# Mutating a nanobody against a bacterial ASCH domain-containing protein

An aspartate on a helix of the target, a bacterial ASCH domain-containing protein, was the landmark of this site: two loops of the starting nanobody hydrogen-bonded to it. All structures and binding outcomes described here were computed, and none was measured.

Target sequence: MSFSITTEQIKSGTKDVTRRSGWIFLKPGDLIRPVLKAMGLRPGEKIQALRAPIRIVAVRREPLRAMLDDLDYGYDEVRREGYEGHAQYGHPDAWVRMFCASHKGATPDSLITRIEFEYTDIED

Starting nanobody: QVQLVESGGGLVQAEGSLRLSCLVSGDLFSVSTVGWYRQAPGKQREFVARIFSFGGTKYADSVRGRFTISKDNSKKTLYLQMGSLQPEDTAVYYCRLDSYRRYWGQGTQVTVSS

Predicted starting complex, target first:
Amino acid sequence: MSFSITTEQIKSGTKDVTRRSGWIFLKPGDLIRPVLKAMGLRPGEKIQALRAPIRIVAVRREPLRAMLDDLDYGYDEVRREGYEGHAQYGHPDAWVRMFCASHKGATPDSLITRIEFEYTDIED
Amino acid sequence: QVQLVESGGGLVQAEGSLRLSCLVSGDLFSVSTVGWYRQAPGKQREFVARIFSFGGTKYADSVRGRFTISKDNSKKTLYLQMGSLQPEDTAVYYCRLDSYRRYWGQGTQVTVSS
Repeated sequence: MSFSITTEQIKSGTKDVTRRSGWIFLKPGDLIRPVLKAMGLRPGEKIQALRAPIRIVAVRREPLRAMLDDLDYGYDEVRREGYEGHAQYGHPDAWVRMFCASHKGATPDSLITRIEFEYTDIED
Repeated sequence: QVQLVESGGGLVQAEGSLRLSCLVSGDLFSVSTVGWYRQAPGKQREFVARIFSFGGTKYADSVRGRFTISKDNSKKTLYLQMGSLQPEDTAVYYCRLDSYRRYWGQGTQVTVSS
């Protein structure tokens, strides 16, 4: 799973939720390797693991606008996404706009996959 | 720096109408969620309505169909059109801006007489 935008938050362990348009087959207990870049690799470029695997804690589908309809939930989710204190995207409205701008066809009404995870010390 | 100044409050008879305004300083208005809250004497502050930067709205059930929230980004002004006013709508109405911080106005009194 790629974390090219929130790379430092993954390395530091300050992020424990990620929202994706797909990944609907994930189950609690699944182990996923966080990587810098999983797709669009140049010839000779290698996948860079950011740290040990993450363990999936919970997976659910919800409208993106859930973060706007309940602003207390939205601010907490912005924090869990690793954007607490971010000058530009550190609030629910801006975060949702950023998501929609980076995901073709996404709107606040779009169902997204909300993935909660925890960090592990599993070596390989 | 963000400052919010409400105006347009006053005394109005039941079934009357009133329009509140909130002027917002600074550059956050068009990219933030903005809304109205109210507080009646002896009660907790409650949500009334909000409008998102993309234009969507949410209303409290108690005001749905009677109140309309809108904004003008060029004037940095948030509005609340209140219709079919009842004595239960008597409160101090507060403007709020939600960005990376939450900003409140000082409030404007609305009093609805029977």

Numbering runs sequentially along each chain, without an antibody scheme. The aspartate, target D93, met binder T33 in CDR1 and S53 in CDR2. CDR2 also lay against target L68, D69, L71 and P108, while CDR3 reached L71 and Y75. Every mutation was made in the binder, on the best design so far, called the working design.

## Design 1: G56R

G56 in CDR2 had no steady contact with the target. With arginine there, predicted binding was weaker. No reliable pose emerged, so the cause was unclear.

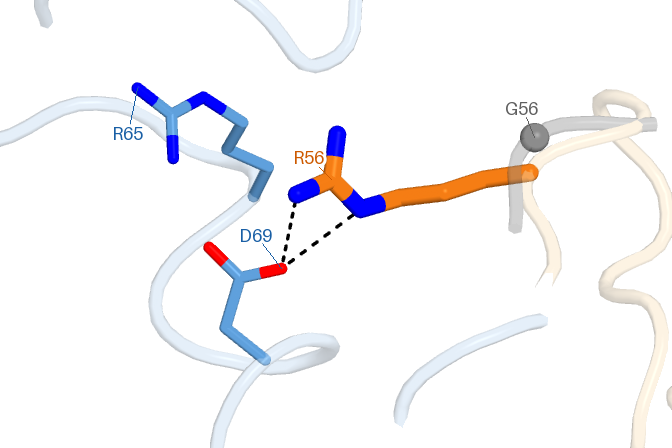
G56R near target R65 and D69, with the old side chain in gray, the new one in orange and target residues in blue. Throughout, dashed lines are the polar contacts of just the one model drawn; the text follows the consensus of the predictions, so the two can differ.

## Design 2: K58A

K58 in CDR2 rested against target D69. Trimming it to alanine gave a predicted loss and an uncertain pose. A methyl group was probably too short to replace lysine beside the aspartate.

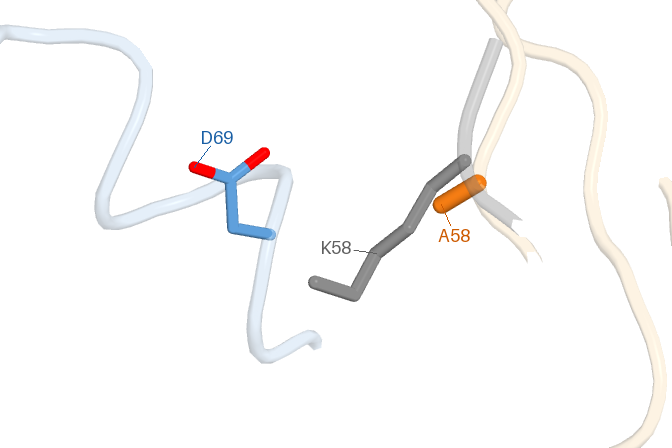
K58A beside target D69.

## Design 3: D98E

D98 in CDR3 lay against target L71 and Y75 and hydrogen-bonded to the tyrosine. Lengthening it to glutamate was predicted to stabilize the complex, and this became the working design.

E98 kept a hydrogen bond to Y75 and added one to target H91, probably through its extra reach. Binder K58 gained a bond to the target D69 backbone and Y100 met target A87, although a few contacts elsewhere disappeared.

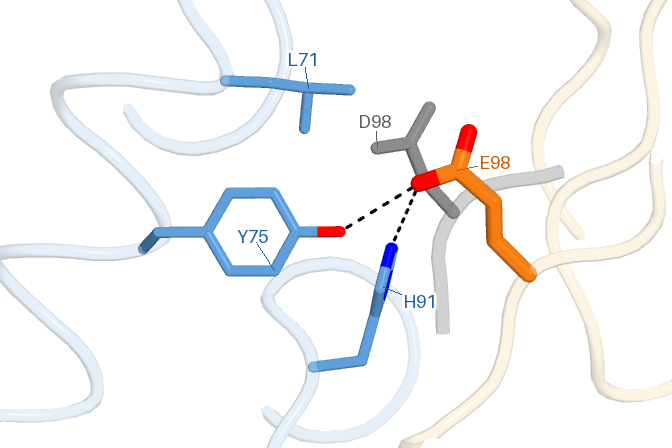
D98E among target L71, Y75 and H91.

## Design 4: S32A+F52L+Y100F

S32 in CDR1 grazed target D93, F52 in CDR2 touched target L68 and D93, and Y100 in CDR3 leaned on target A87. The triple mutant was expected to be a weaker binder. It lost two hydroxyls and an aromatic ring, but without a dependable pose none could be singled out.

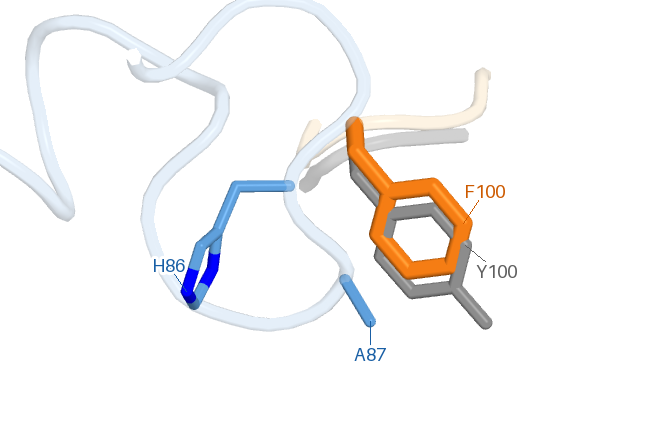
Y100F near target H86 and A87.

## Design 5: S99R

S99 in CDR3 only brushed target H91. Arginine made predicted binding far weaker. The complex could not be modelled with confidence; perhaps the long, charged side chain needed more room than the loop offered.

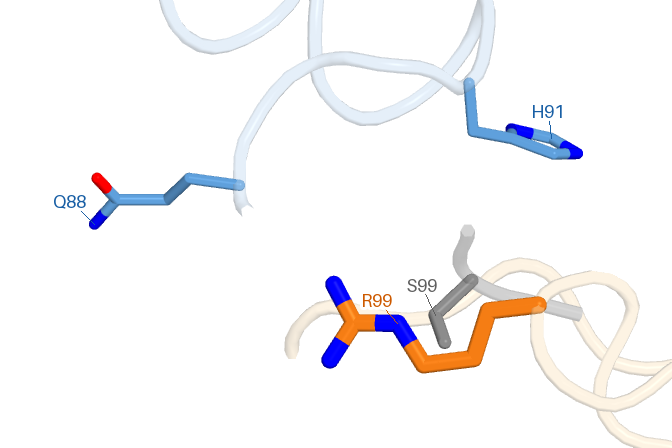
S99R laid onto the earlier design's pose, near target Q88 and H91.

## Design 6: F54Q+S99T+Y100V

F54 in CDR2 covered target L68 and P108, while S99 and Y100 lay by target H91 and A87, respectively. Replacing all three brought a large predicted loss and no trustworthy pose. Removing two aromatic rings plausibly cost nonpolar contact, though the mutations could not be separated.

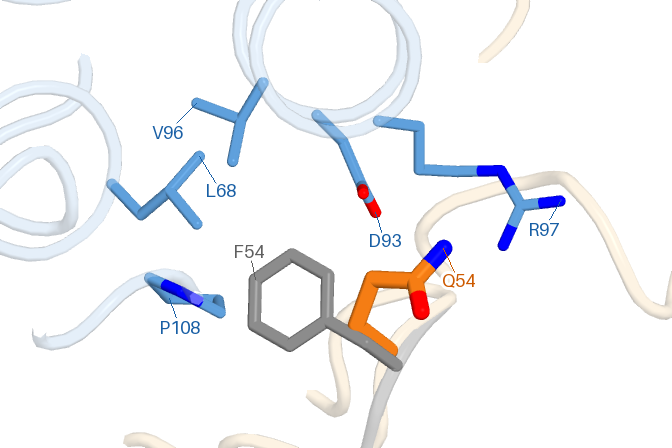
F54Q laid onto the earlier design's pose, among target L68, D93, V96, R97 and P108.

## Design 7: T33S

T33 in CDR1 hydrogen-bonded to target D93. Serine, which keeps the hydroxyl and drops a methyl group, was predicted to destabilize the complex greatly. The pose was unresolved, but the methyl may have filled space and held the hydroxyl toward the aspartate.

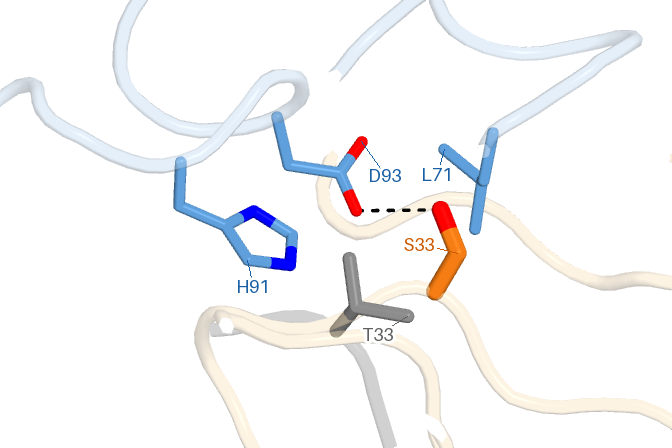
T33S with target L71, H91 and D93.

## Design 8: L28I

L28 in CDR1 made no lasting target contact. Its isomer isoleucine left predicted binding about the same and was not kept. I28 also stayed off the target, a likely reason for the indifference, although binder R102 picked up contact with target Y75.

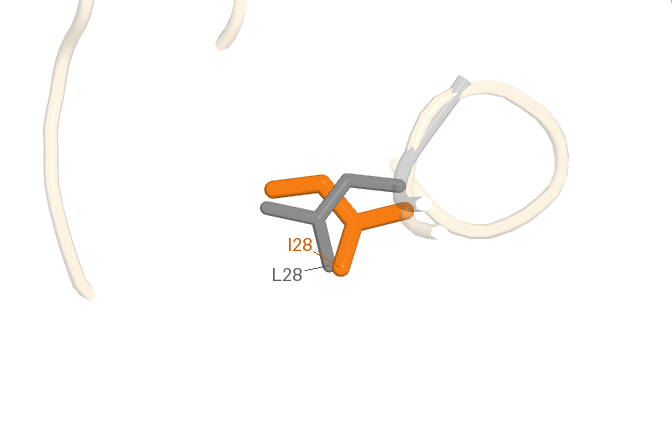
L28I, with no target residue close enough to draw.

## Design 9: S32F+F52M+K58L

S32 skimmed target D93, F52 sat against target L68 and D93, and K58 bonded to the target D69 backbone. Predicted binding was far weaker for this combination, which had no settled pose. Leucine's side chain cannot hydrogen-bond and phenylalanine may have crowded D93, but neither effect was isolated.

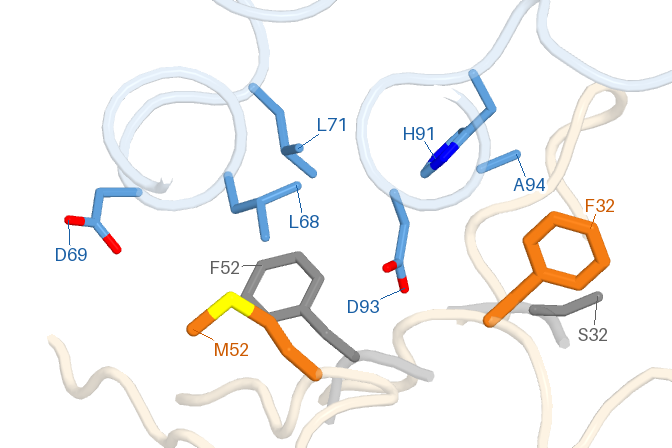
F52M and S32F near target L68, D69, L71 and D93.

## Design 10: F52N

The ring of F52 pressed on target L68 and D93. Exchanging it for the small, polar asparagine produced a large predicted gain, and the working design now carried F52N+D98E.

N52 still touched L68, and its neighbours engaged further: R50 bonded to the target D69 backbone, S53 settled against D93, and F54 reached target V96. Binder E98 lost its bond to target H91. The smaller residue probably let CDR2 seat more closely, a reminder that a mutation can act through its neighbours.

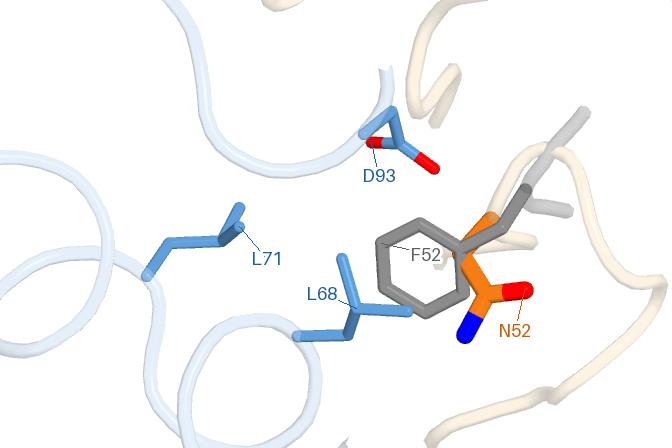
F52N with target L68, L71 and D93.

## Design 11: S99G

In the new working design, S99 hydrogen-bonded to target Y75 through its backbone. Glycine made no appreciable difference to predicted binding, so serine stayed. The bond survived, as it needed no side chain, and added contacts from binder E98 to target Y75 and H91 brought no evident benefit.

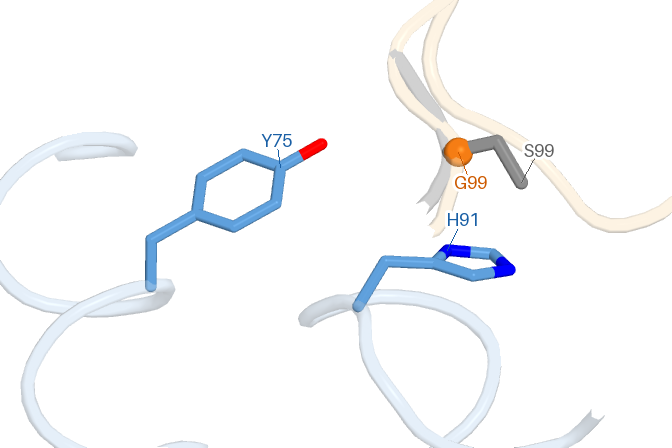
S99G beside target Y75 and H91.

## Design 12: N52Y+S99T+Y100W

N52, S99 and Y100 contacted target L68, Y75 and A87, respectively. With all three enlarged, the nanobody was expected to be a far weaker binder. It could not be placed reliably; a ring at position 52 may have undone the closer fit, though the CDR3 mutations could also have contributed.

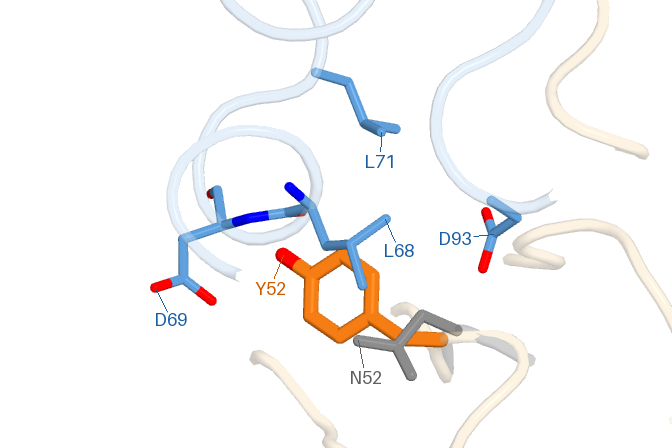
N52Y laid onto the earlier design's pose, near target L68, D69, L71 and D93.

## Design 13: F54D+S99L+Y100I

F54 now nestled among target L68, V96, R97 and P108, while S99 bonded to target Y75 and Y100 touched target A87. The three mutations were predicted to destabilize the complex severely, and left the pose in doubt. Burying a carboxylate in a largely nonpolar patch was one plausible cost, and bulk at position 99 another.

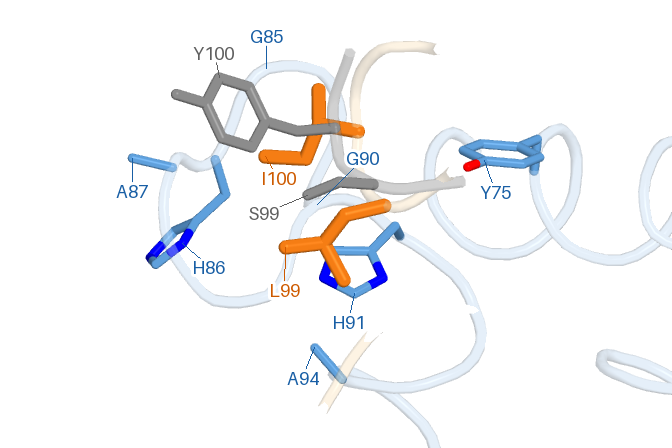
Y100I and S99L laid onto the earlier design's pose, near target Y75, H86, A87 and H91.

## Design 14: G56R+K58Q+E98W

G56 still lacked a steady partner, K58 bonded to the target D69 backbone, and E98 lay against target L71. Predicted binding was stronger, and all three mutations entered the working design.

R56 formed a salt bridge with D69, although it also lay against the like-charged target R65. Q58 kept the backbone bond, W98 covered L71 and target Y75, and binder R102 touched Y75 again. Because G56R alone had been a predicted loss, its effect probably depended on context. Removing the nearby lysine's charge may have helped, or tryptophan's broad ring may have outweighed a cost.

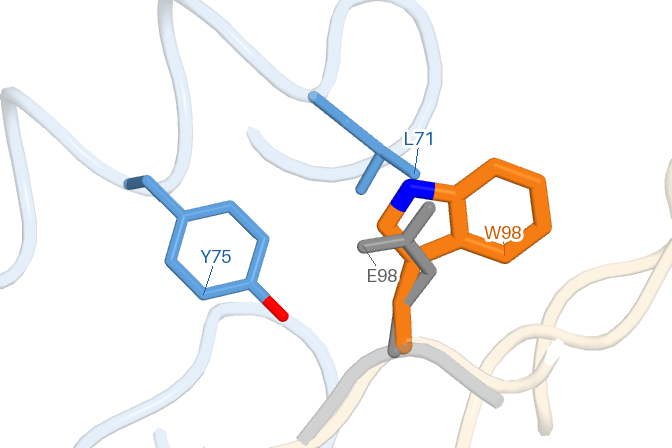
E98W against target L71 and Y75.

## Design 15: R102P

R102 in CDR3 rested on target Y75. Predicted binding was essentially unchanged with proline, which was not carried forward. P102 had no steady target contact, suggesting that the arginine's contact contributed little.

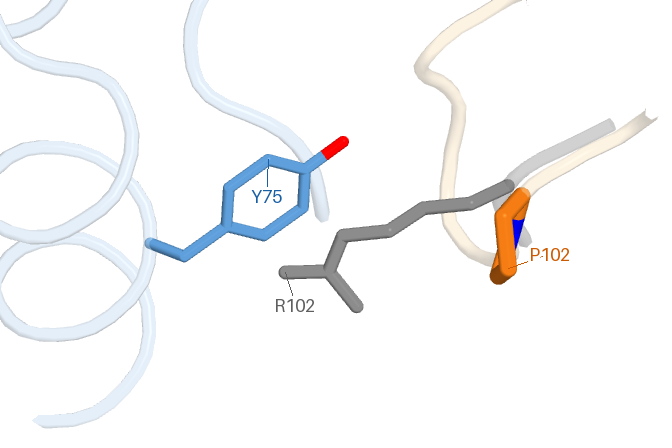
R102P near target Y75.

## Design 16: T33V

T33 touched target L71 and bonded to target D93 through both side chain and backbone. Valine, similar in shape but without a hydroxyl, caused a large predicted loss.

V33 still touched L71, but both bonds to D93 vanished, and binder R50, N52 and R56 each lost a contact. Together with T33S, this suggested that the position needed threonine's hydroxyl and methyl alike.

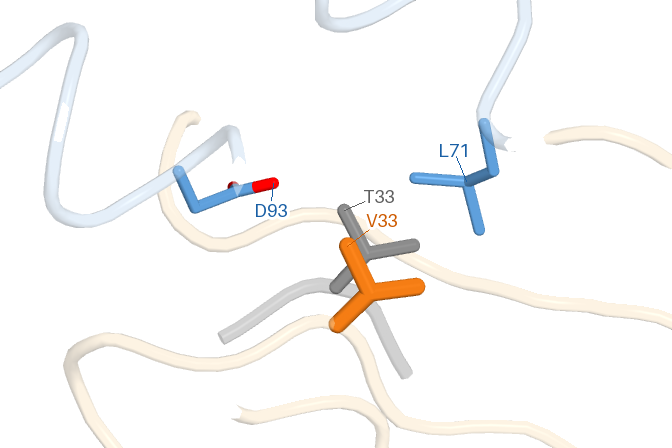
T33V with target L71 and D93.

## Design 17: V31I+N52W+W98D

V31 in CDR1 leaned on target R97, N52 on target L68, and W98 on target L71 and Y75. This variant was expected to be a much weaker binder and was set aside. No convincing pose was found, but renewed bulk at position 52 and shortened reach at 98 were plausible causes.

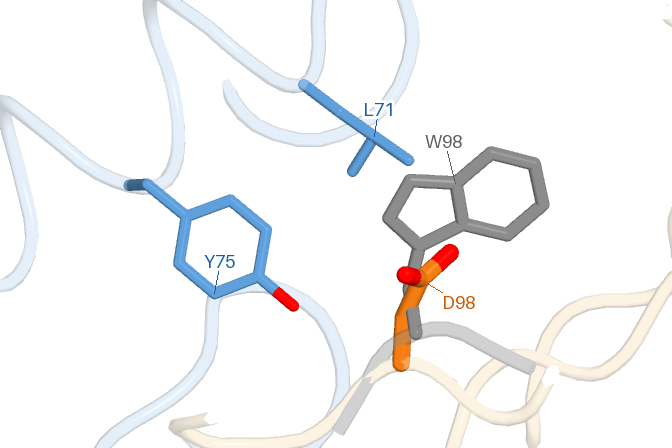
W98D near target L71 and Y75.

## The resulting nanobody

Design 14 was the best overall, differing from the start by F52N+G56R+K58Q+D98W. Its predicted binding was far stronger than the starting nanobody's, and its interface was modelled with confidence.

Final sequence: QVQLVESGGGLVQAEGSLRLSCLVSGDLFSVSTVGWYRQAPGKQREFVARINSFGRTQYADSVRGRFTISKDNSKKTLYLQMGSLQPEDTAVYYCRLWSYRRYWGQGTQVTVSS

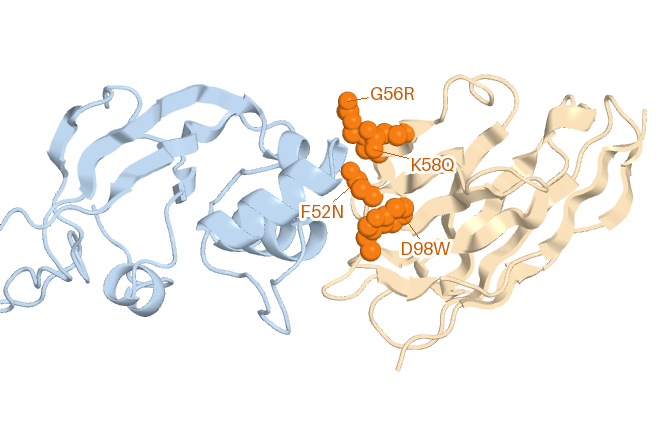
The final complex, with the target in pale blue, the binder in pale orange and side chains that differ from the start as orange spheres.

## What this target wanted from a binder

The predictions favored a polar anchor on target D93, supplied by binder T33 and S53, with nonpolar contacts around it. In CDR2 they favored a compact asparagine at 52, and the best design retained aromatic F54 over target L68, V96 and P108. Target D69 suited a long hydrogen-bond donor at binder position 58, while R56 was favored only in combination. At binder position 98, side chains longer than aspartate fared better, with tryptophan spanning target L71 and Y75.

The predictions argued against even conservative replacements of binder T33, against alanine at 58, and against bulk at 52 or 99. Every design that replaced binder F54 or Y100 was a predicted loss, although always alongside other mutations. Binder positions 28 and 102 tolerated the substitutions tried, without a predicted gain.